# Shaping a minibinder against a nucleotidyltransferase domain

The target was a nucleotidyltransferase domain-containing protein from Actinomycetota, or possibly one domain of it: MAQASALDTTSLSELERRVVSRFAETVQDELGADLHGAWLYGSRARGEPRKEESDVDLLVITRAGTDHRQRLYRLLDDVAMAEGASPPFFSVHVHDETWLAQRGEIRSFYIAEVDRDKVVLAGEP

The starting design was a helical minibinder of 75 residues: SIIEILKQVYPYFDDEGKELFDKLANTEDPLEIKRIAFDLQDRSSGKVMKKASPEQQEKIDKLFDELEKRIEKIN

Modelled complex:
């Protein structure tokens, strides 16, 4: 009950919530100190009504120097399938802290949207 | 130019990507060009990759790598 409170403001379905939660837990377990943060953003994080064409949007920031992209793309697909969800409805972007700092410096519109809306699933804000 | 690189992947853009491209093409301020170009890249690259064949993916990866470098240099 209390552990799901971070997701109470989202418009995730029960199935989507299971996928997102299991993904975040596994990312934390497998990446450990390499994880900066895993964040939900976009319409689901804003609590907007679900639309047929909208994805569940995830961003994972890792420490610099290690490329976790392929590993995390595969993990999200596997978790979605294991929970009985359709993998194409989930989107994860994976970047490191150097990328995040650079996008902050230029006041990236994309990162401004993420910062405005994000729900922290694992790690730091 | 970054416009010419983006034209190579334009057919893969959804409506949002096409709108950002049009906005970019009509922007003169170098700082805003830089911000819009990164925005377009960051939002679109995953979607473009989902549509591409494995051979196309390799070419598109290289185009986005080149794009990142060129956007970085805008002053």

The site combined helices, loops and strands of the target. The binder's third helix lay against target Q102, R103, I106, R107, F109, Y110 and E113, and reached as far as target D55. Its fourth helix added polar contacts with target Q102 and R103. Every structure and every verdict on binding here came from computation, with nothing measured experimentally.

## Around target R103 and I106

The first step changed the binder from K to Q at position 34, in the third helix, where the lysine had no consistent contact with the target. By the model, the result was far less likely to bind. The glutamine only grazed target I106, while binder E68 lost its salt bridge to target R103 and binder E72 its hydrogen bond to target Q102. Those losses may have mattered, but the contacts at position 34 did not explain them.

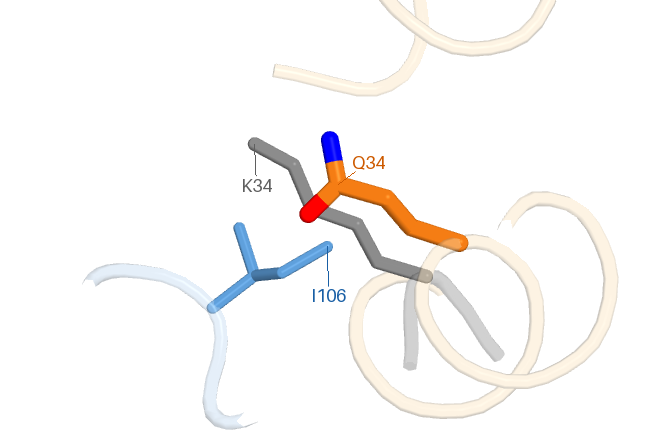
K to Q at binder position 34 beside target I106, with the old side chain gray, the new one orange and target residues blue. Only one of the repeated predictions is pictured each time, with dashes for its possible hydrogen bonds; some don't hold up in repeat predictions, and the text doesn't count them.

The next step paired F to N at position 38 with E to A at position 68. The phenylalanine, in the third helix, had rested against target Q102, R103 and I106, and the glutamate, in the fourth, had formed a salt bridge with that same arginine. Together the substitutions were expected to reduce affinity sharply. The binder could not be placed reliably, leaving no new contacts to read. Removing both an aromatic surface and a complementary charge probably undermined this patch, though their shares could not be separated.

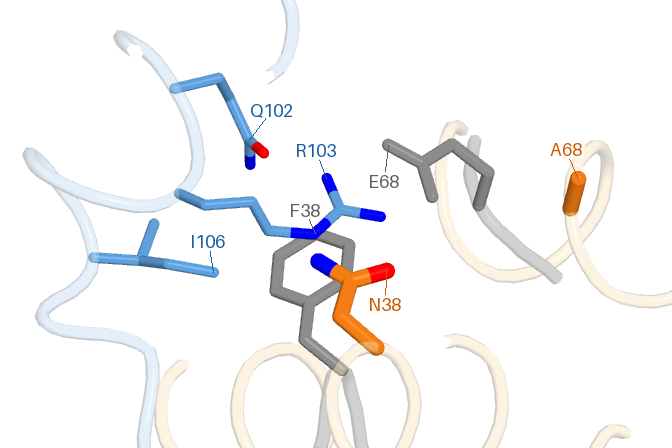
F to N at binder position 38 and E to A at position 68, with target Q102, R103 and I106.

Again from the starting design came D to L at position 42, in the third helix. The aspartate had made a salt bridge with target R103 and leaned against target Y110. This was expected to hurt badly. Leucine touched target H93, W99 and Y110, but that aromatic company apparently could not make up for taking a negative charge away from the arginine.

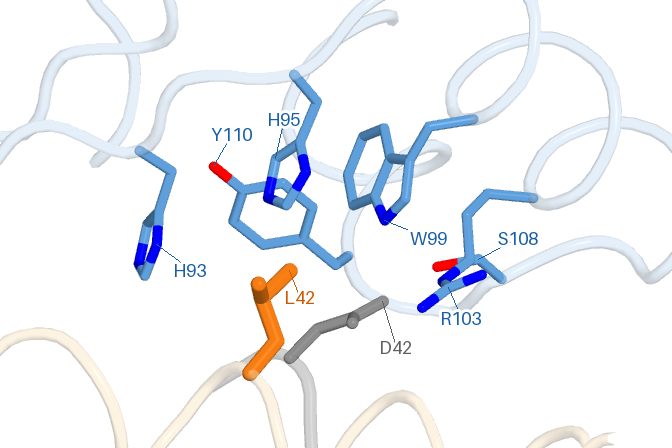
D to L at binder position 42, among target H93, W99, R103 and Y110.

## Along the binder's third helix

Two third-helix substitutions followed, I to L at position 36 and M to R at position 49. The isoleucine had just brushed target F109, and the methionine had no regular partner. The pair was expected to enhance affinity, and both were carried forward in the best design so far. Leucine made the same marginal contact, whereas arginine hydrogen-bonded to target Q70 and lay against target Y73. Its long stem and polar tip suit such neighbours, making it the likelier contributor, although neither substitution was tried alone.

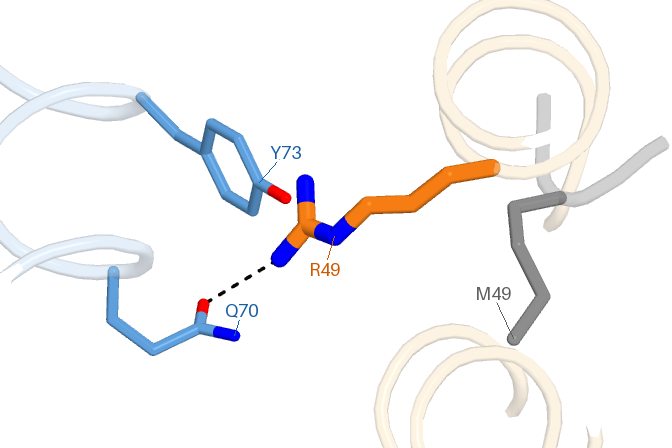
M to R at binder position 49, with target Q70 and Y73.

On that background, D to L at position 42 was combined with K to R at position 47. The aspartate had its contacts with target R103 and Y110, plus a backbone hydrogen bond to target H93; the lysine had skimmed target D55, D57 and S91. Binding became much less likely in the model. Leucine kept the backbone bond and met target H93, W99 and Y110, while the new arginine found no lasting partner. Hydrogen bonds from binder D39 to the target Y110 backbone and from binder E72 to target Q102 disappeared. Given the earlier leucine result, the missing salt bridge was a plausible cause.

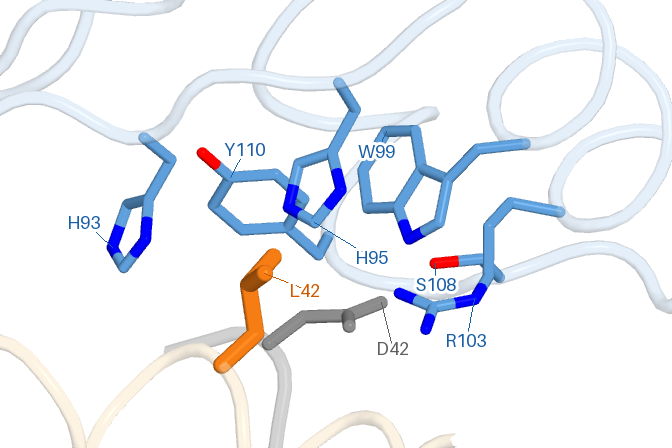
D to L at binder position 42, shown with target H93, H95, W99, R103 and Y110.

Next was G to V at position 46, where glycine had made only glancing contact with target H93. The model made this design more likely to bind, and it became the best design so far. Valine nestled against target Y73 and the strand residues S91, V92 and H93, and binder K47 gained a salt bridge to target D57. The side chain probably filled space that glycine had left empty, burying nonpolar surface.

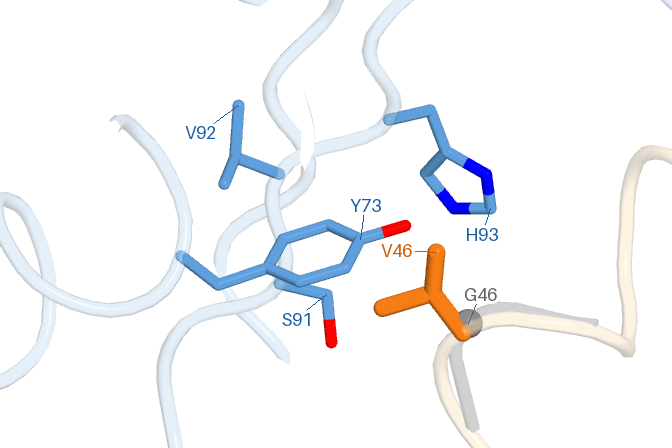
G to V at binder position 46, with target Y73, S91, V92 and H93.

The following step made R to L at position 43 and R to T at position 49. Binder R43 had lain against target Y110 and paired with target E113, while binder R49 had engaged target Q70 and Y73. A large reduction in affinity was expected. No dependable arrangement of the complex emerged. Both replacements were shorter and uncharged, so I would suspect the loss of long polar contacts, without assigning it to either position.

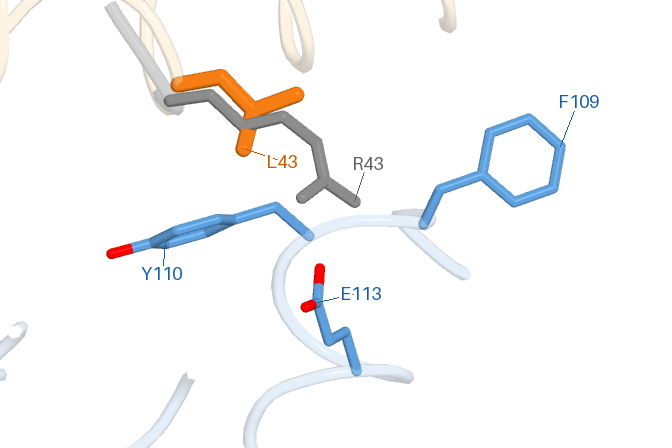
R to L at binder position 43, with target F109, Y110 and E113.

R to M at position 35 then came with D to F at position 61, in the fourth helix. The arginine had hydrogen-bonded to the backbone of target I106 and R107 and touched target R107 and F109, despite the nearby like charge. The aspartate had hydrogen-bonded to target Q70. This combination was expected to hurt severely. Its placement on the target was too uncertain to interpret, but neither nonpolar side chain could have supplied the original hydrogen bonds.

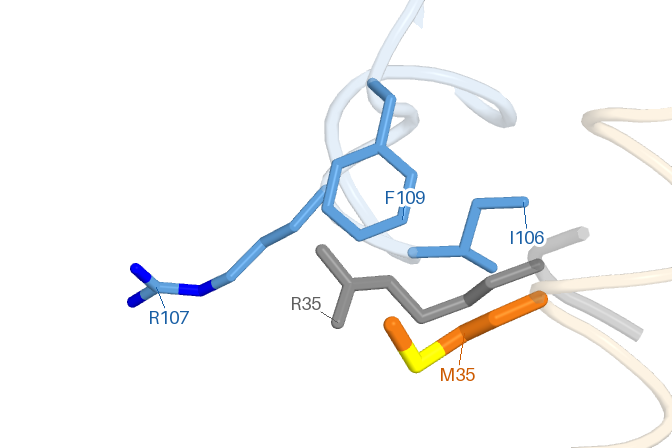
R to M at binder position 35, with target I106, R107 and F109.

With D to G at position 42, the binder gave up the side chain that had paired with target R103 and touched target Y110. It was far less likely to bind, by the model, than the best design so far. The backbone bond to target H93 survived, and binder Q41 picked up a hydrogen bond to target R103, apparently a poor substitute. Glycine can also loosen a helix, but what it shared with leucine was the absence of the carboxylate.

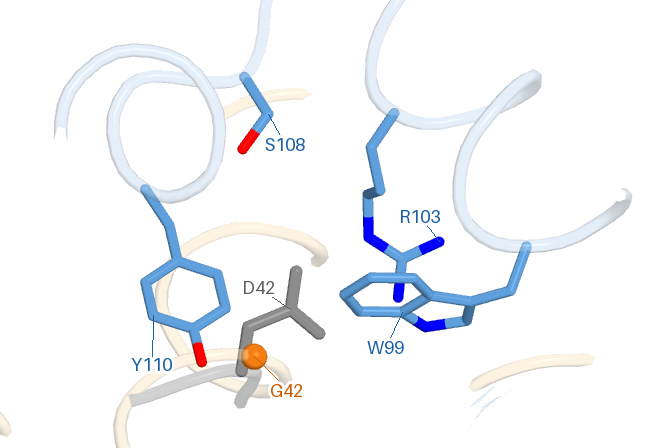
D to G at binder position 42, with target W99, R103, S108 and Y110.

## The target's strand and flanking helices

In the fourth helix, D to S at position 65 replaced an aspartate that had formed a salt bridge with target R69. Expected affinity was essentially unchanged, and the substitution was not kept. Serine made no persistent contact, suggesting that this salt bridge contributed little, as is common when water competes for the charges.

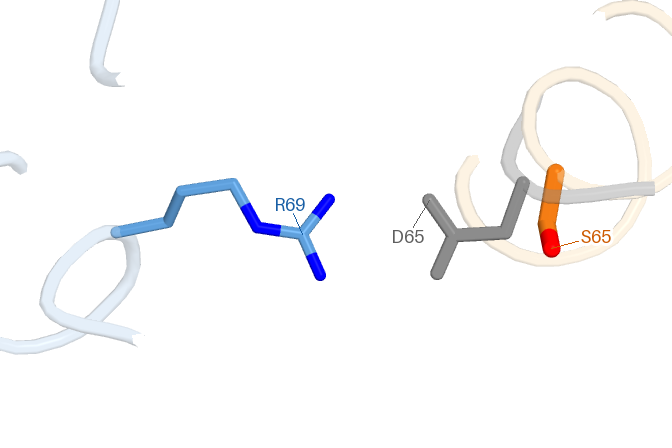
D to S at binder position 65, beside target R69.

Back in the third helix, V to L at position 46 enlarged the residue lying against target Y73, S91, V92 and H93. The model left the design about as likely to bind, so valine stayed. Leucine reached the same residues, although the salt bridge between binder K47 and target D57 was lost. The spot seemed able to accommodate a little more nonpolar bulk.

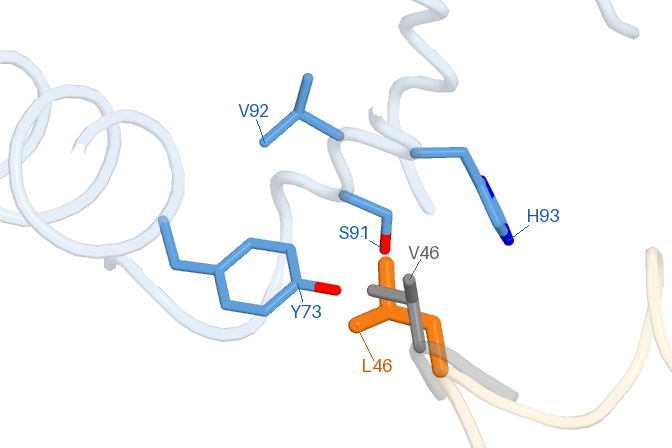
V to L at binder position 46, with target Y73, S91, V92 and H93.

F to Q at position 38 exchanged the ring that had covered target Q102, R103 and I106 for an amide. Affinity was expected to fall steeply. Of those partners, glutamine retained only R103. Binder R35 also stopped resting against target R107, and binder K50 traded a hydrogen bond to the target P88 backbone for a salt bridge with target D77. This single substitution suggested that the patch needed a broad nonpolar face, consistent with the earlier asparagine variant.

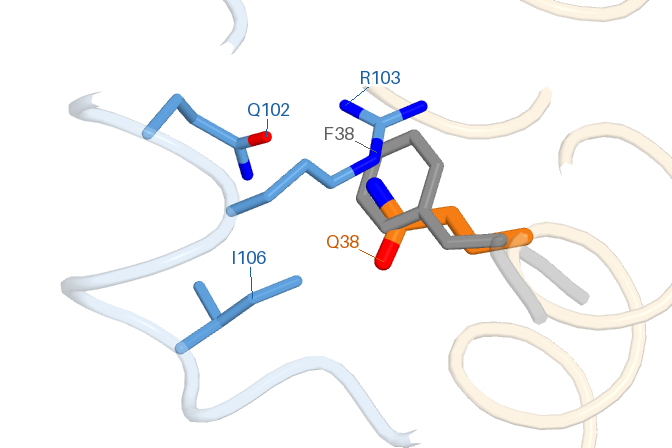
F to Q at binder position 38, with target Q102, R103 and I106.

Then came V to I at position 46, again replacing the valine seated against target Y73 and the S91 to H93 strand. It was expected neither to help nor to hurt appreciably, and was not carried forward. Isoleucine touched target Y73, S91 and H93 but not V92, and binder K47 again lost its pairing with target D57. As with leucine, nonpolar filling seemed to matter more than exact shape or that salt bridge.

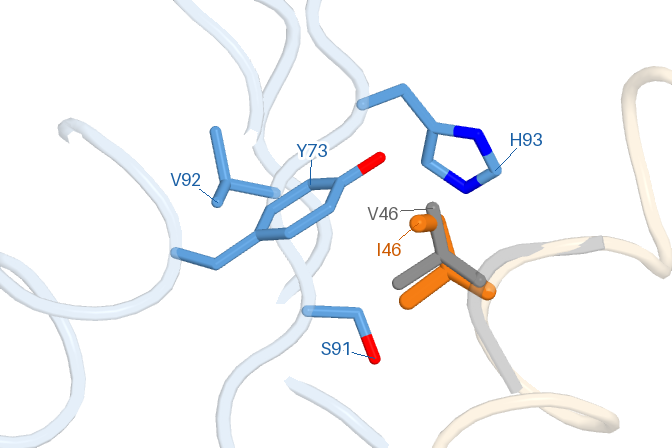
V to I at binder position 46, with target Y73, S91, V92 and H93.

E to R at position 68 reversed the charge of a fourth-helix residue that had paired with target R103. The substitution was expected to reduce affinity. The new arginine had no settled contact, binder E72 lost its hydrogen bond to target Q102, and binder K50 again exchanged its bond to the target P88 backbone for a salt bridge with target D77. Most likely, a positive side chain was unwelcome where an acid had complemented the target's arginine.

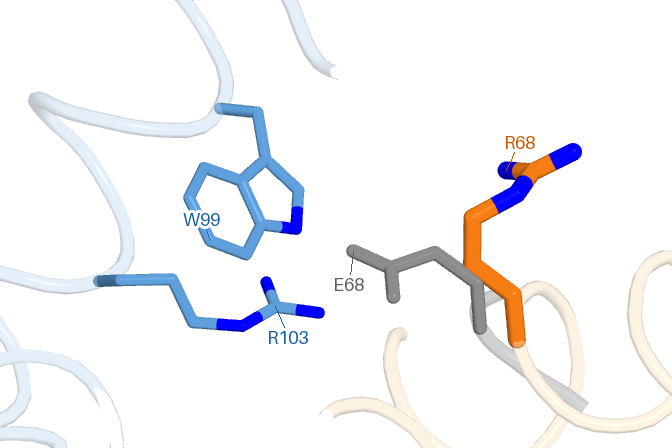
E to R at binder position 68, with target W99 and R103.

Another step joined R to Y at position 35 with R to N at position 43. The first arginine had bonded to the backbone of target I106 and R107 and touched F109; the second had engaged target Y110 and E113. By the model, this design was less likely to bind. Tyrosine rested on target I106 without those hydrogen bonds, and asparagine scarcely reached target H93 and Y110. Losing the backbone bonds, the salt bridge or both could have accounted for the result.

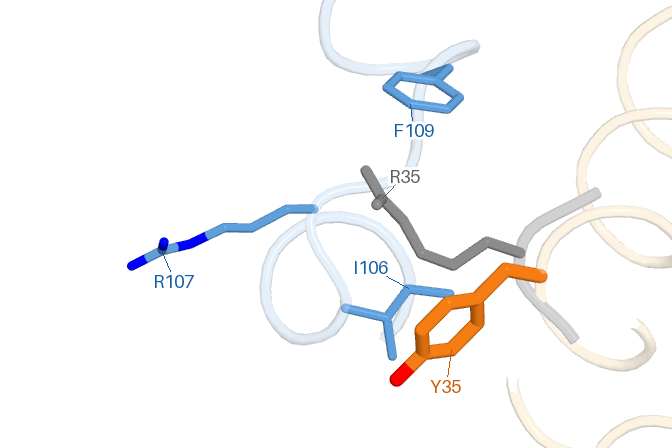
R to Y at binder position 35, with target I106, R107 and F109.

V to D at position 46 put a charge where valine had contacted target Y73, S91, V92 and H93. That was expected to hurt. Aspartate hydrogen-bonded to target S91 and the V92 backbone and still touched V92 and H93, but no longer Y73. Binder R49 lost its hydrogen bond to target Q70, and binder K50 its packing against target P88. The new bonds probably did not repay the cost of stripping water from a carboxylate.

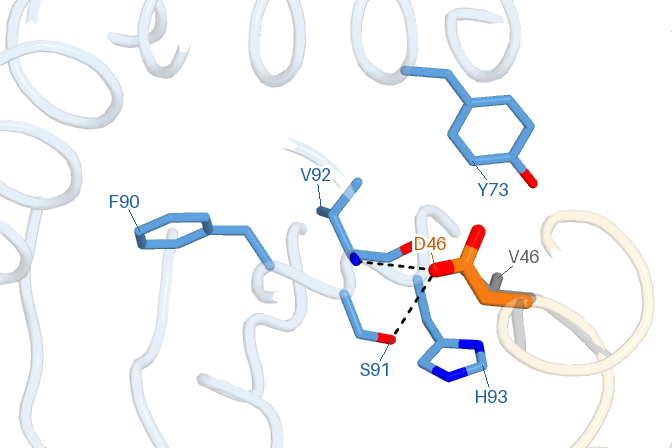
V to D at binder position 46, with target Y73, F90, S91, V92 and H93.

D to E at position 22, in the second helix, was then combined with V to D at position 46. Binder D22 had no stable target contact, while the valine had sat against target Y73 and the strand. The pair was expected to reduce affinity greatly. Glutamate likewise found no partner, and the new aspartate bonded to target S91 and the V92 backbone without close packing. Binder L36 settled against target F109, but binder R49 lost its bond to target Q70, and binder K50 both its bond and its packing with target P88. The charge at position 46 probably contributed; the contacts at position 22 did not explain why the pair fared worse.

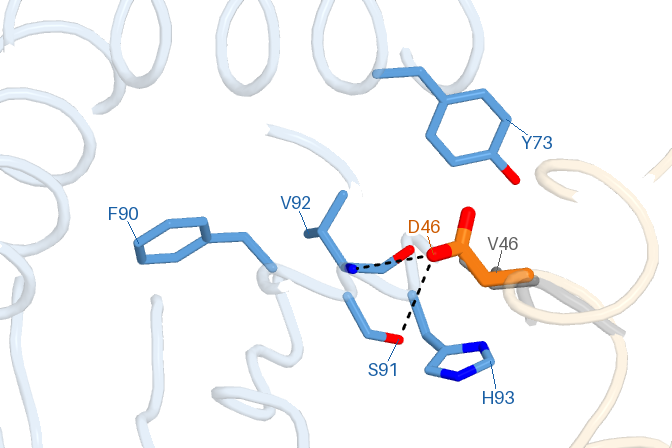
V to D at binder position 46, beside target Y73 and the strand from F90 to H93.

## The interface as a whole

The best design overall carried I to L at position 36, G to V at position 46 and M to R at position 49: SIIEILKQVYPYFDDEGKELFDKLANTEDPLEIKRLAFDLQDRSSVKVRKKASPEQQEKIDKLFDELEKRIEKIN

By the model, it was far more likely to bind than the starting design, and its interface was predicted with confidence.

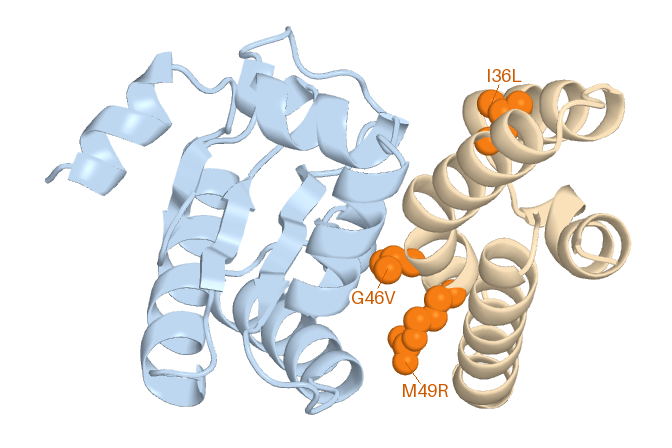
The whole final complex, with the target pale blue, the binder pale orange and side chains that differ from the start as orange spheres.

The predictions favored a binder whose third helix carried the interface. The clearest preferences were an aromatic ring at position 38 against target Q102, R103 and I106, an aspartate at 42 paired with target R103, and an aliphatic side chain at 46 against target Y73 and the strand, where valine, leucine and isoleucine served about equally. Arginines were favored at 35 for the target I106 and R107 backbone, at 43 for target Y110 and E113, and at 49 for target Q70 and Y73, although that evidence came from paired substitutions. On the fourth helix, an acid at 68 was preferred, while the one at 65 seemed dispensable.

The predictions argued against a polar amide at binder position 38, removing the charge at 42, an acid or a bare glycine at 46, and a positive charge at 68. They also disfavored glutamine in place of binder K34, even though that lysine had no regular partner on the target.